# Designing an antibody against the Fyn SH2 domain

The target is the SH2 domain of human tyrosine-protein kinase Fyn: WYFGKLGRKDAERQLLSFGNPRGTFLIRESETTKGAYSLSIRDWDDMKGDHVKHYKIRKLDNGGYYITTRAQFETLQQLVQHYSERAAGLCCRLVVPC

The starting Fv, numbered sequentially along its heavy (HC) and light (LC) chains: VH: EVQLVESGAEVKKPGSSVKVSCMASGGNFRSSSTSWVRQAPGQGLEWMGGIFGYDLSANYAQKFQGRVTITADASTSTVYMELSSLRSEDTAVYYCARIDIPSEDEGPGDTLSVWGQGTTVTVSS VL: QSALTQPASLSGSPGQSITISCSGSSSDIGRFDLVSWYQQHPGKAPKLIIYDVSKRPSGVSDRLSGSKSGTTASLTISGLQAEDEADYYCSSAASGGRYVFGGGTKLTVL

Predicted structure:
Amino acid sequence: WYFGKLGRKDAERQLLSFGNPRGTFLIRESETTKGAYSLSIRDWDDMKGDHVKHYKIRKLDNGGYYITTRAQFETLQQLVQHYSERAAGLCCRLVVPC
Amino acid sequence: EVQLVESGAEVKKPGSSVKVSCMASGGNFRSSSTSWVRQAPGQGLEWMGGIFGYDLSANYAQKFQGRVTITADASTSTVYMELSSLRSEDTAVYYCARIDIPSEDEGPGDTLSVWGQGTTVTVSS
Amino acid sequence: QSALTQPASLSGSPGQSITISCSGSSSDIGRFDLVSWYQQHPGKAPKLIIYDVSKRPSGVSDRLSGSKSGTTASLTISGLQAEDEADYYCSSAASGGRYVFGGGTKLTVL
Repeated sequence: WYFGKLGRKDAERQLLSFGNPRGTFLIRESETTKGAYSLSIRDWDDMKGDHVKHYKIRKLDNGGYYITTRAQFETLQQLVQHYSERAAGLCCRLVVPC
Repeated sequence: EVQLVESGAEVKKPGSSVKVSCMASGGNFRSSSTSWVRQAPGQGLEWMGGIFGYDLSANYAQKFQGRVTITADASTSTVYMELSSLRSEDTAVYYCARIDIPSEDEGPGDTLSVWGQGTTVTVSS
Repeated sequence: QSALTQPASLSGSPGQSITISCSGSSSDIGRFDLVSWYQQHPGKAPKLIIYDVSKRPSGVSDRLSGSKSGTTASLTISGLQAEDEADYYCSSAASGGRYVFGGGTKLTVL
């Protein structure tokens, strides 16, 4: 699921490819914030149809990661595990890596 | 664009309860949090607690634990704050404010970016 | 008692710059880079002017800037104008989805 320096528009193009279900996701480097990552998720709703949501993954000084202050993780793998089990405020669960 | 509209002003007696509503239009209720912040006359802002739109779980500032209850009706995008055992020092303006999950391409996500107009609650004999 | 400490009042002349400080514990302000600043004019709800330490919402003047070092955040207003006269609050997101506020700073433009 880690795509490195993949840009935001390229992430949207890949996630919106035919055959990717709702909850297809990837993690990439943030284009706008050094040291941050972005979680990109394919979603669907009645208003927008198929679309991609982007969430900033922030880094703690001690090397951990978080999206909200409600949960922090030592690794990106733990973050992916957590949000695969529950959406927890994201647009949907992480279902399948892109 | 998200807008928050609060219920009207209330005058209450000591020992009673007050329930203030906050209705949102626009935005995504399930991916947001709503906080309640009060301001007594001439005083600063005080966070009381909040509710997470996804699972409707609430958390409270220690000062208000046991007296405040925050609930929501997701079908109407309405959040409620109930404060019990009212005292004169609970006289304040009560604001609701929205906290969204951080987003790379949108404005502030984990901050109180949108505020209601405030509800004045007066507690007097 | 506010979790975050701000000076109670500051003043400046039109055209000057001022800086409002905001300090707290590591757990309240130092751990996360999620500091916000709010401007409140009399009789009005607070308005978000700075988020994520240093970012401005759309429509907020570039005369306003924010920074943070360790457990101290700062709001700087350059080119002071009469409309900047207001109360200013810092806030931080803290662990467990909590929020903490500073006690507020009354800014007077003389």

Nothing here is measured; every structure and effect on binding is a model's prediction.

## Round 1

Problem: HC Asp55 has no stable contact, LC Arg31 grazes the target's Leu60 and Gln72, and LC Lys55 sits near its like-charged Lys56. Does HC D55E + LC R31L + LC K55S retain less predicted affinity than the starting design?

Solution: Yes, it retains less. HC Glu55 hydrogen-bonds to the target's Ala88 backbone and the charge clash disappears, but HC Phe52 and Tyr54 lose their packing against that alanine, perhaps outweighing both gains.

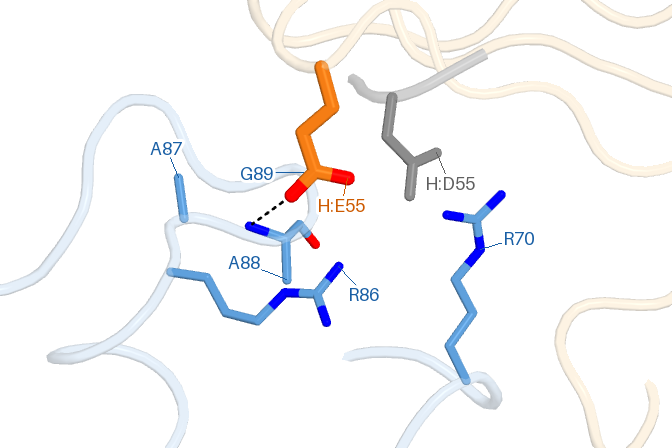
HC D55E beside the target's Arg70 and Arg86–Gly89, with the old side chain gray, the new one orange and the target blue. Throughout, dashed lines are the polar contacts of just the one model drawn; the text goes by what most predictions agree on, which may be fewer bonds.

## Round 2

Problem: HC Asp105 forms a salt bridge with the target's Arg8, and HC Asp110 brushes its Thr68. Would HC D105S + D110Y be expected to outcompete the starting design?

Solution: No, plausibly it would lose. HC Ser105 gives up the bridge, and HC Tyr110 only skims the target. The pose shifts, loosening aromatic contacts at the target's Ala87 and Ala88, which may add to the cost.

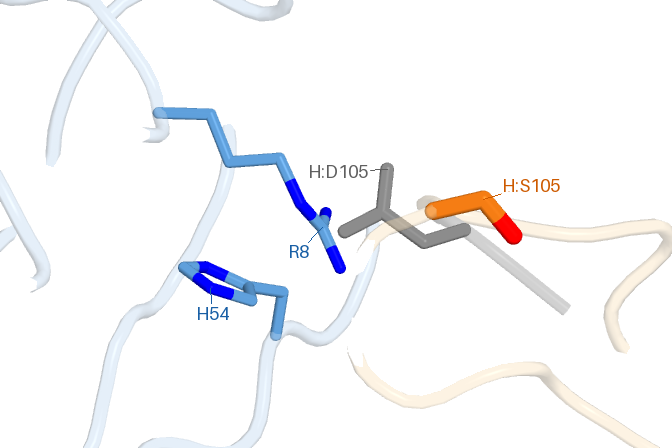
HC D105S with the target's Arg8 and His54.

## Round 3

Problem: HC Ile101 rests against the target's Tyr55, Thr68 and Gly89, while LC Ala93 grazes its Thr69. Does HC I101L + LC A93Y improve predicted binding, or is it a liability?

Solution: It's a liability. HC Leu101 keeps those partners and adds the target's Leu90, and LC Tyr93 leans on its Thr69, so the contacts leave the setback unexplained.

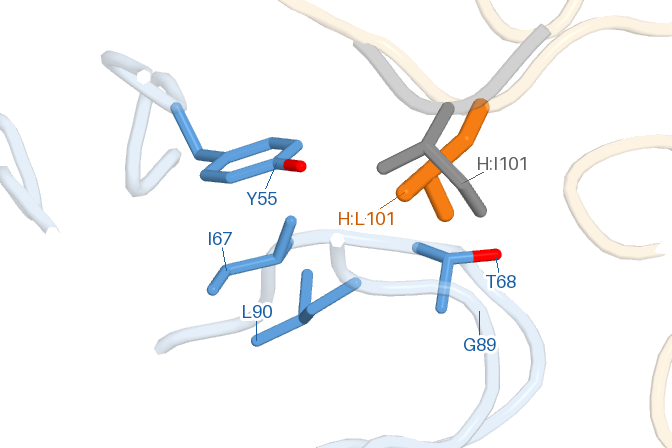
HC I101L with the target's Tyr55, Ile67, Thr68, Gly89 and Leu90.

## Round 4

Problem: HC Glu104 pairs with the target's Arg28 and hydrogen-bonds to its Ser30 and Ser38. LC Phe32 covers the target's Leu60, Tyr66, Thr69 and Gln72, and LC Ser95 brushes that threonine. Does HC E104K + LC F32S + LC S95N retain less predicted affinity?

Solution: Yes, it retains less. Lysine loses the glutamate's bonds and likely suits this positive pocket poorly. LC Ser32 keeps only the target's Tyr66, and the LC backbone releases its Thr69. Any of these could contribute.

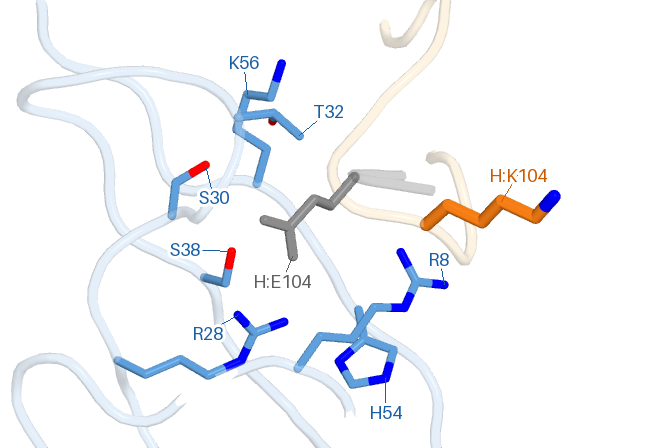
HC E104K with the target's Arg8, Arg28, Ser30 and Ser38.

## Round 5

Problem: HC Ile101 lies against the target's Tyr55, Thr68 and Gly89, and LC Leu34 against its Arg58. Would HC I101Q + LC L34W be expected to outcompete the starting design?

Solution: No, plausibly it would lose. LC Trp34 additionally reaches the target's Tyr66 and Thr68, but polar HC Gln101 finds no lasting contact. Losing that hydrophobic anchor is a likely cost.

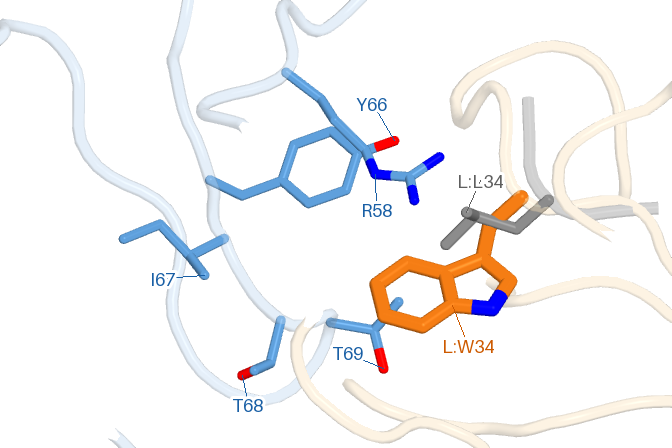
LC L34W with the target's Arg58 and Tyr66–Thr69.

## Round 6

Problem: LC Asp33 skims the target's Arg58 and Tyr66, and LC Gly96 shares a backbone hydrogen bond with its Thr69. Does LC D33A + G96L improve predicted binding, or is it a liability?

Solution: Neither; it's neutral. LC Ala33 stays peripheral and LC Leu96 keeps the bond, which needs no side-chain atoms.

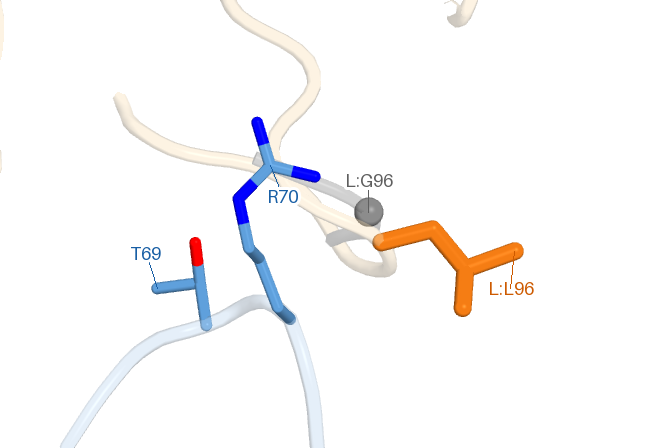
LC G96L with the target's Thr69 and Arg70.

## Round 7

Problem: HC Arg30 grazes the target's Gly89, and the backbone of LC Ala94 bonds to its Thr69. Does HC R30A + LC A94L retain less predicted affinity?

Solution: No, it holds more and becomes the best design so far. Both positions keep their contacts, which therefore don't explain the gain. Removing a positive charge may help against this basic site.

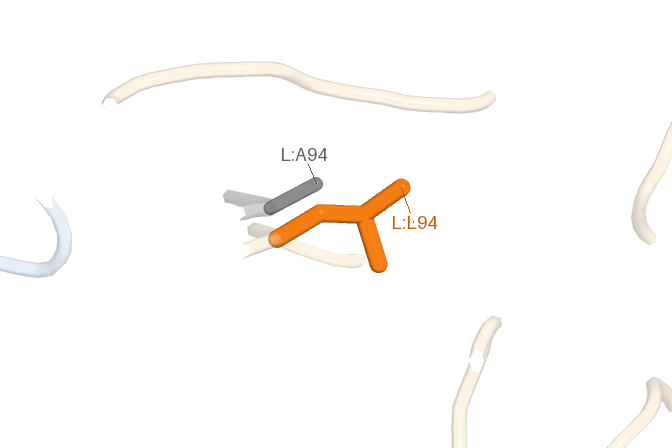
LC A94L, with no target residue close enough to draw.

## Round 8

Problem: HC Tyr54 covers the target's Ala87, Ala88 and Gly89, and HC Asp105 now hydrogen-bonds to its Thr32. Would HC Y54V + D105F be expected to outcompete the best design so far?

Solution: No, plausibly it would lose. HC Val54 reaches only the glycine. HC Phe105 settles on the target's His54, Tyr55 and Lys56, while HC Ile101 leaves its Tyr55 and Thr68. The new packing apparently cannot replace the old.

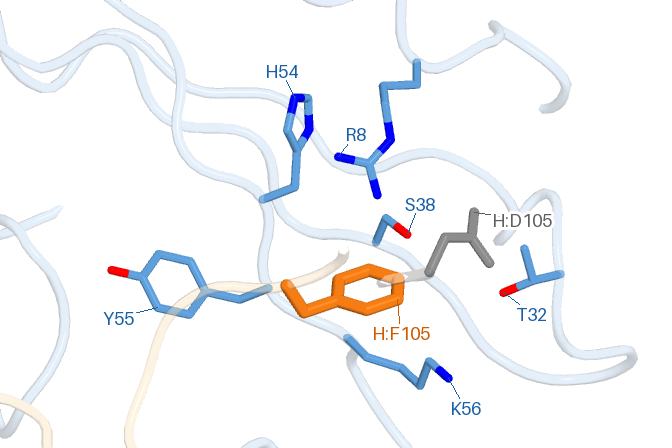
HC D105F with the target's Arg8, Thr32 and His54–Lys56, the old binder laid onto the new pose.

## Round 9

Problem: LC Ser95 brushes the target's Thr69 and Gln72, and the backbone of LC Gly97 bonds to that threonine. Does LC S95K + G97L improve predicted binding, or is it a liability?

Solution: Neither; it's neutral. LC Lys95 stays marginal. LC Leu97 keeps the bond and meets the target's Arg70, seemingly to little effect.

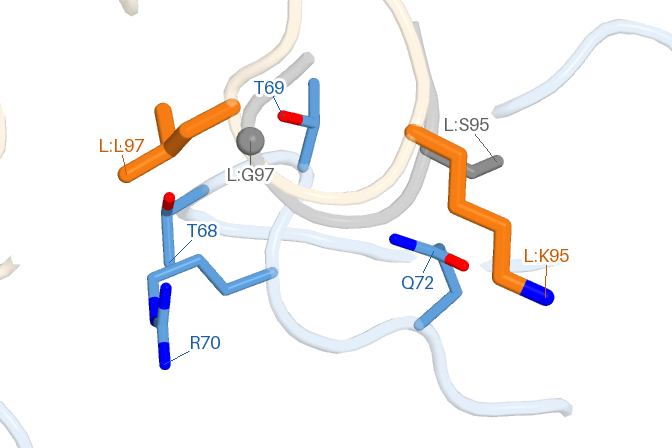
LC S95K + G97L with the target's Thr68, Thr69, Arg70 and Gln72.

## Round 10

Problem: HC Ser57 hydrogen-bonds to the target's Arg70, and HC Asp110 skims its Ile67, Thr68 and Thr69. Does HC S57T + D110S retain less predicted affinity?

Solution: No, it retains about the same. HC Thr57 drops the bond, HC Ser110 grazes only the isoleucine, and HC Phe52 leaves the target's Ala88. These contacts seem dispensable here.

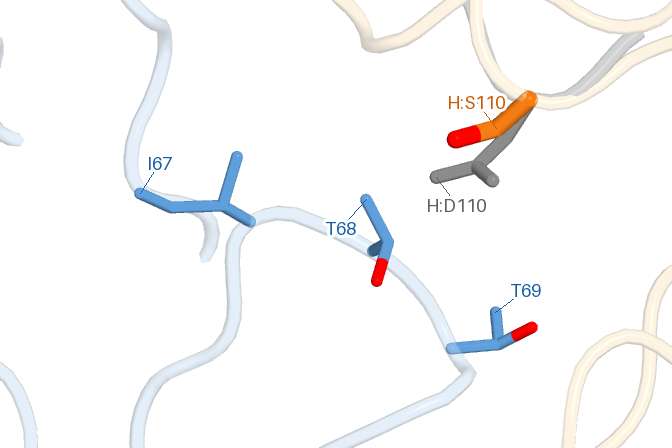
HC D110S with the target's Ile67, Thr68 and Thr69.

## Round 11

Problem: LC Phe32 covers the target's Leu60, Tyr66, Thr69 and Gln72, while LC Tyr99 has no stable contact. Would LC F32Y + Y99F be expected to outcompete the best design so far?

Solution: Plausibly not; they look evenly matched. LC Tyr32 keeps most of the packing and hydrogen-bonds to the glutamine, suggesting that either ring fits. LC Phe99 stays uninvolved.

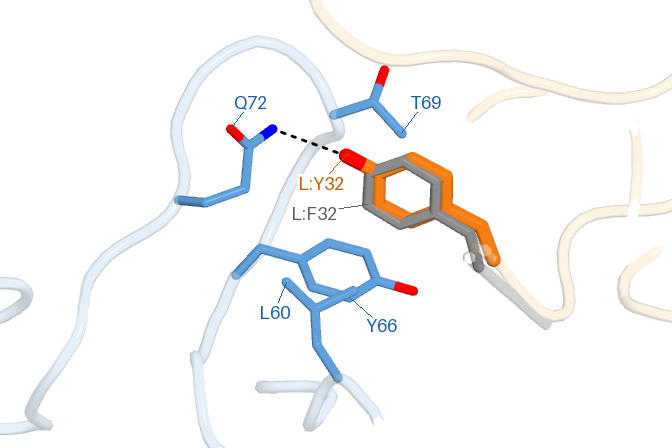
LC F32Y with the target's Leu60, Tyr66, Thr69 and Gln72.

## Round 12

Problem: Neither HC Leu56 nor HC Ile99 makes lasting contact with the target. Does HC L56G + I99S improve predicted binding, or is it a liability?

Solution: It improves binding and is carried forward. Neither replacement engages the target, but HC Asp110 gains a hydrogen bond to its Thr69. Smaller residues may let the loops settle differently.

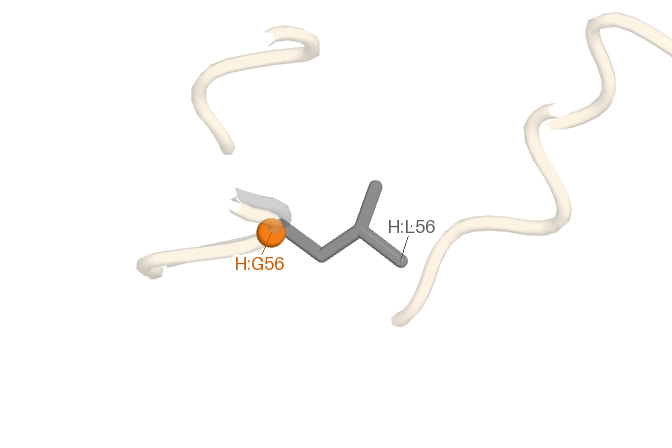
HC L56G, with no target residue near enough to show.

## Round 13

Problem: HC Phe52 lies against the target's Arg70, Ala88 and Gly89, and HC Tyr54 against its Ala87–Gly89 stretch. Does HC F52I + Y54D retain less predicted affinity?

Solution: Yes, far less. HC Ile52 keeps only the arginine, HC Asp54 just grazes the target's Ala87, and hydrogen bonds elsewhere break. Broad rings probably cover this loop of small residues as a branched or charged side chain cannot.

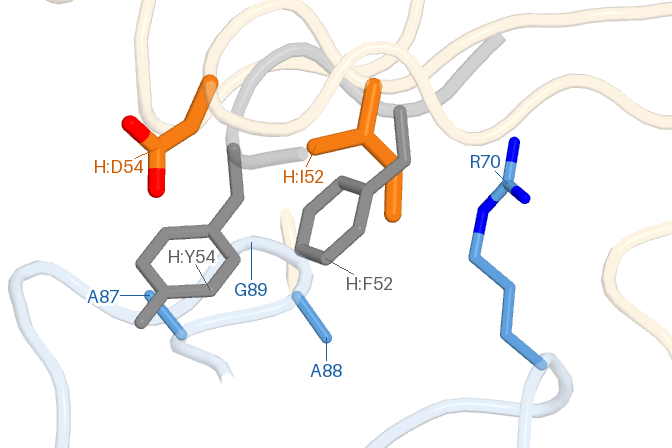
HC F52I + Y54D with the target's Arg70 and Ala87–Gly89, the old binder laid onto the new pose.

## Round 14

Problem: HC Glu104 now pairs with the target's Arg8 and bonds to its His54 backbone, while HC Asp110 rests on its Thr68 and hydrogen-bonds to its Thr69. Would HC E104Y + D110Y be expected to outcompete the best design so far?

Solution: No, plausibly it would lose. HC Tyr104 keeps the backbone bond and meets the target's His54 and Lys56, while HC Tyr110 lies along its Arg58, Ile67 and Thr68. Extra packing apparently fails to repay the lost salt bridge and threonine bonds.

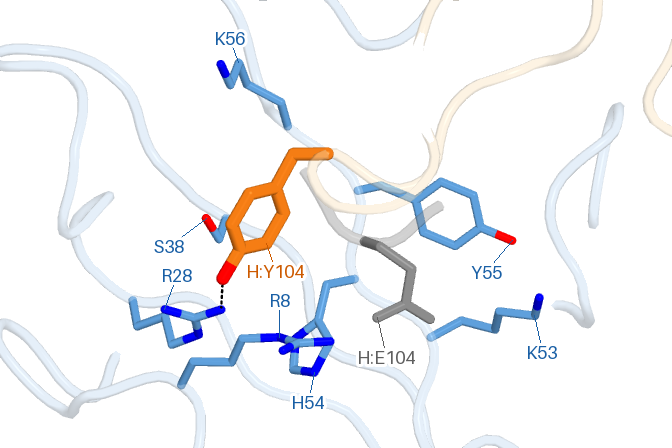
HC E104Y with the target's Arg8, Arg28, Ser38 and Lys53–Lys56.

## Round 15

Problem: HC Ser103 rests on the target's Tyr55, while HC Pro108 and Ser113 have no stable contacts. Does HC S103D + P108K + S113D improve predicted binding, or is it a liability?

Solution: It improves binding and becomes the best design so far. HC Asp103 adds a salt bridge to the target's Lys53, the HC Lys108 backbone bonds to its Arg58, and HC Pro102 gains a backbone bond with its Lys56. HC Asp113 makes no contact. Charge pairing and a better-seated loop may both help.

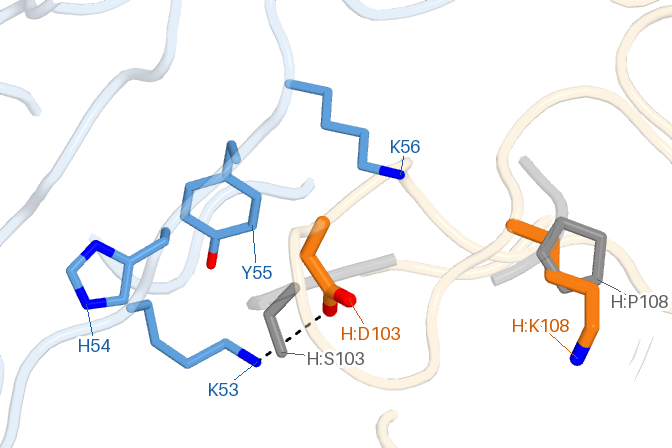
HC S103D + P108K with the target's Lys53–Lys56.

## Round 16

Problem: HC Pro102 bonds to the target's Lys56 backbone and nestles against its Arg58 and Ile67. The LC Gly97 backbone bonds to the target's Thr69. Does HC P102Q + LC G97V retain less predicted affinity?

Solution: Yes, it retains less. HC Gln102 only skims the target, and HC Lys108 loses its bond. LC Val97 makes the same contacts as the leucine tolerated earlier, so losing the rigid proline is the likelier cause.

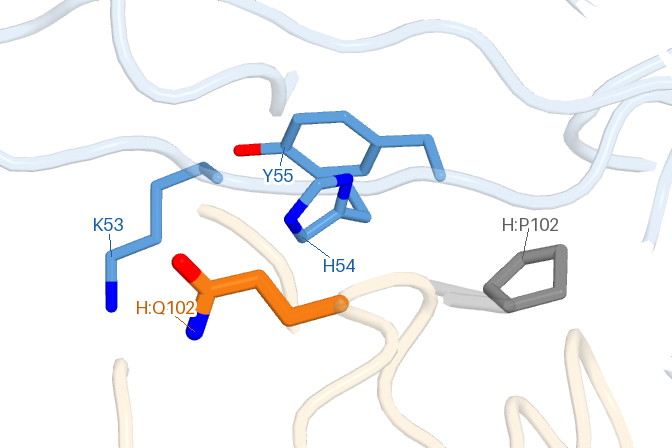
HC P102Q with the target's Lys53, His54 and Tyr55, the old binder laid onto the new pose.

## What the predictions favor

The best design comes from round 15 and carries HC R30A + L56G + I99S + S103D + P108K + S113D with LC A94L. Its predicted binding is far better than the start's, with a confidently modelled interface.

Final sequence: VH: EVQLVESGAEVKKPGSSVKVSCMASGGNFASSSTSWVRQAPGQGLEWMGGIFGYDGSANYAQKFQGRVTITADASTSTVYMELSSLRSEDTAVYYCARSDIPDEDEGKGDTLDVWGQGTTVTVSS VL: QSALTQPASLSGSPGQSITISCSGSSSDIGRFDLVSWYQQHPGKAPKLIIYDVSKRPSGVSDRLSGSKSGTTASLTISGLQAEDEADYYCSSALSGGRYVFGGGTKLTVL

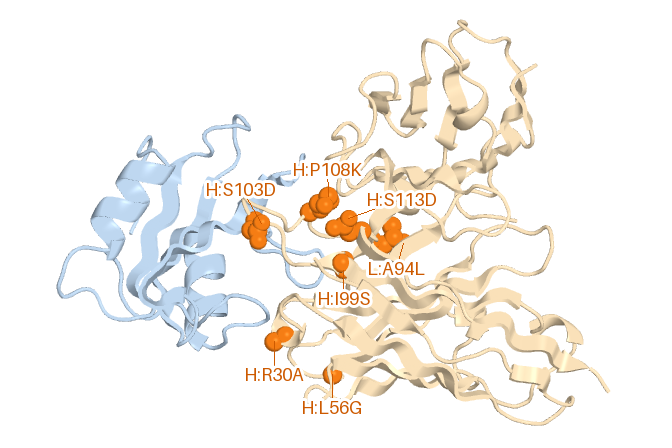
The final complex, target pale blue and binder pale orange, with side chains that differ from the start as orange spheres.

Because mutations arrive in groups, individual preferences are inferences. The predictions favor acidic side chains at HC 103, 104 and 105, facing the target's Lys53, Arg28 and Arg8. They favor isoleucine at HC 101 against the target's Tyr55, Ile67 and Leu90, with proline at HC 102 beside it.

Aromatic rings suit HC 52 and 54, over the target's Ala87–Gly89 loop, and LC 32, beside its Leu60 and Tyr66. LC 94, 96 and 97 hold the target's Thr69 through their backbones and tolerate leucine.

The predictions argue against shrinking those rings, making HC 101 polar, replacing the proline, removing or reversing the negative charge at HC 104 and 105, or trading the small polar residue at HC 110 for tyrosine.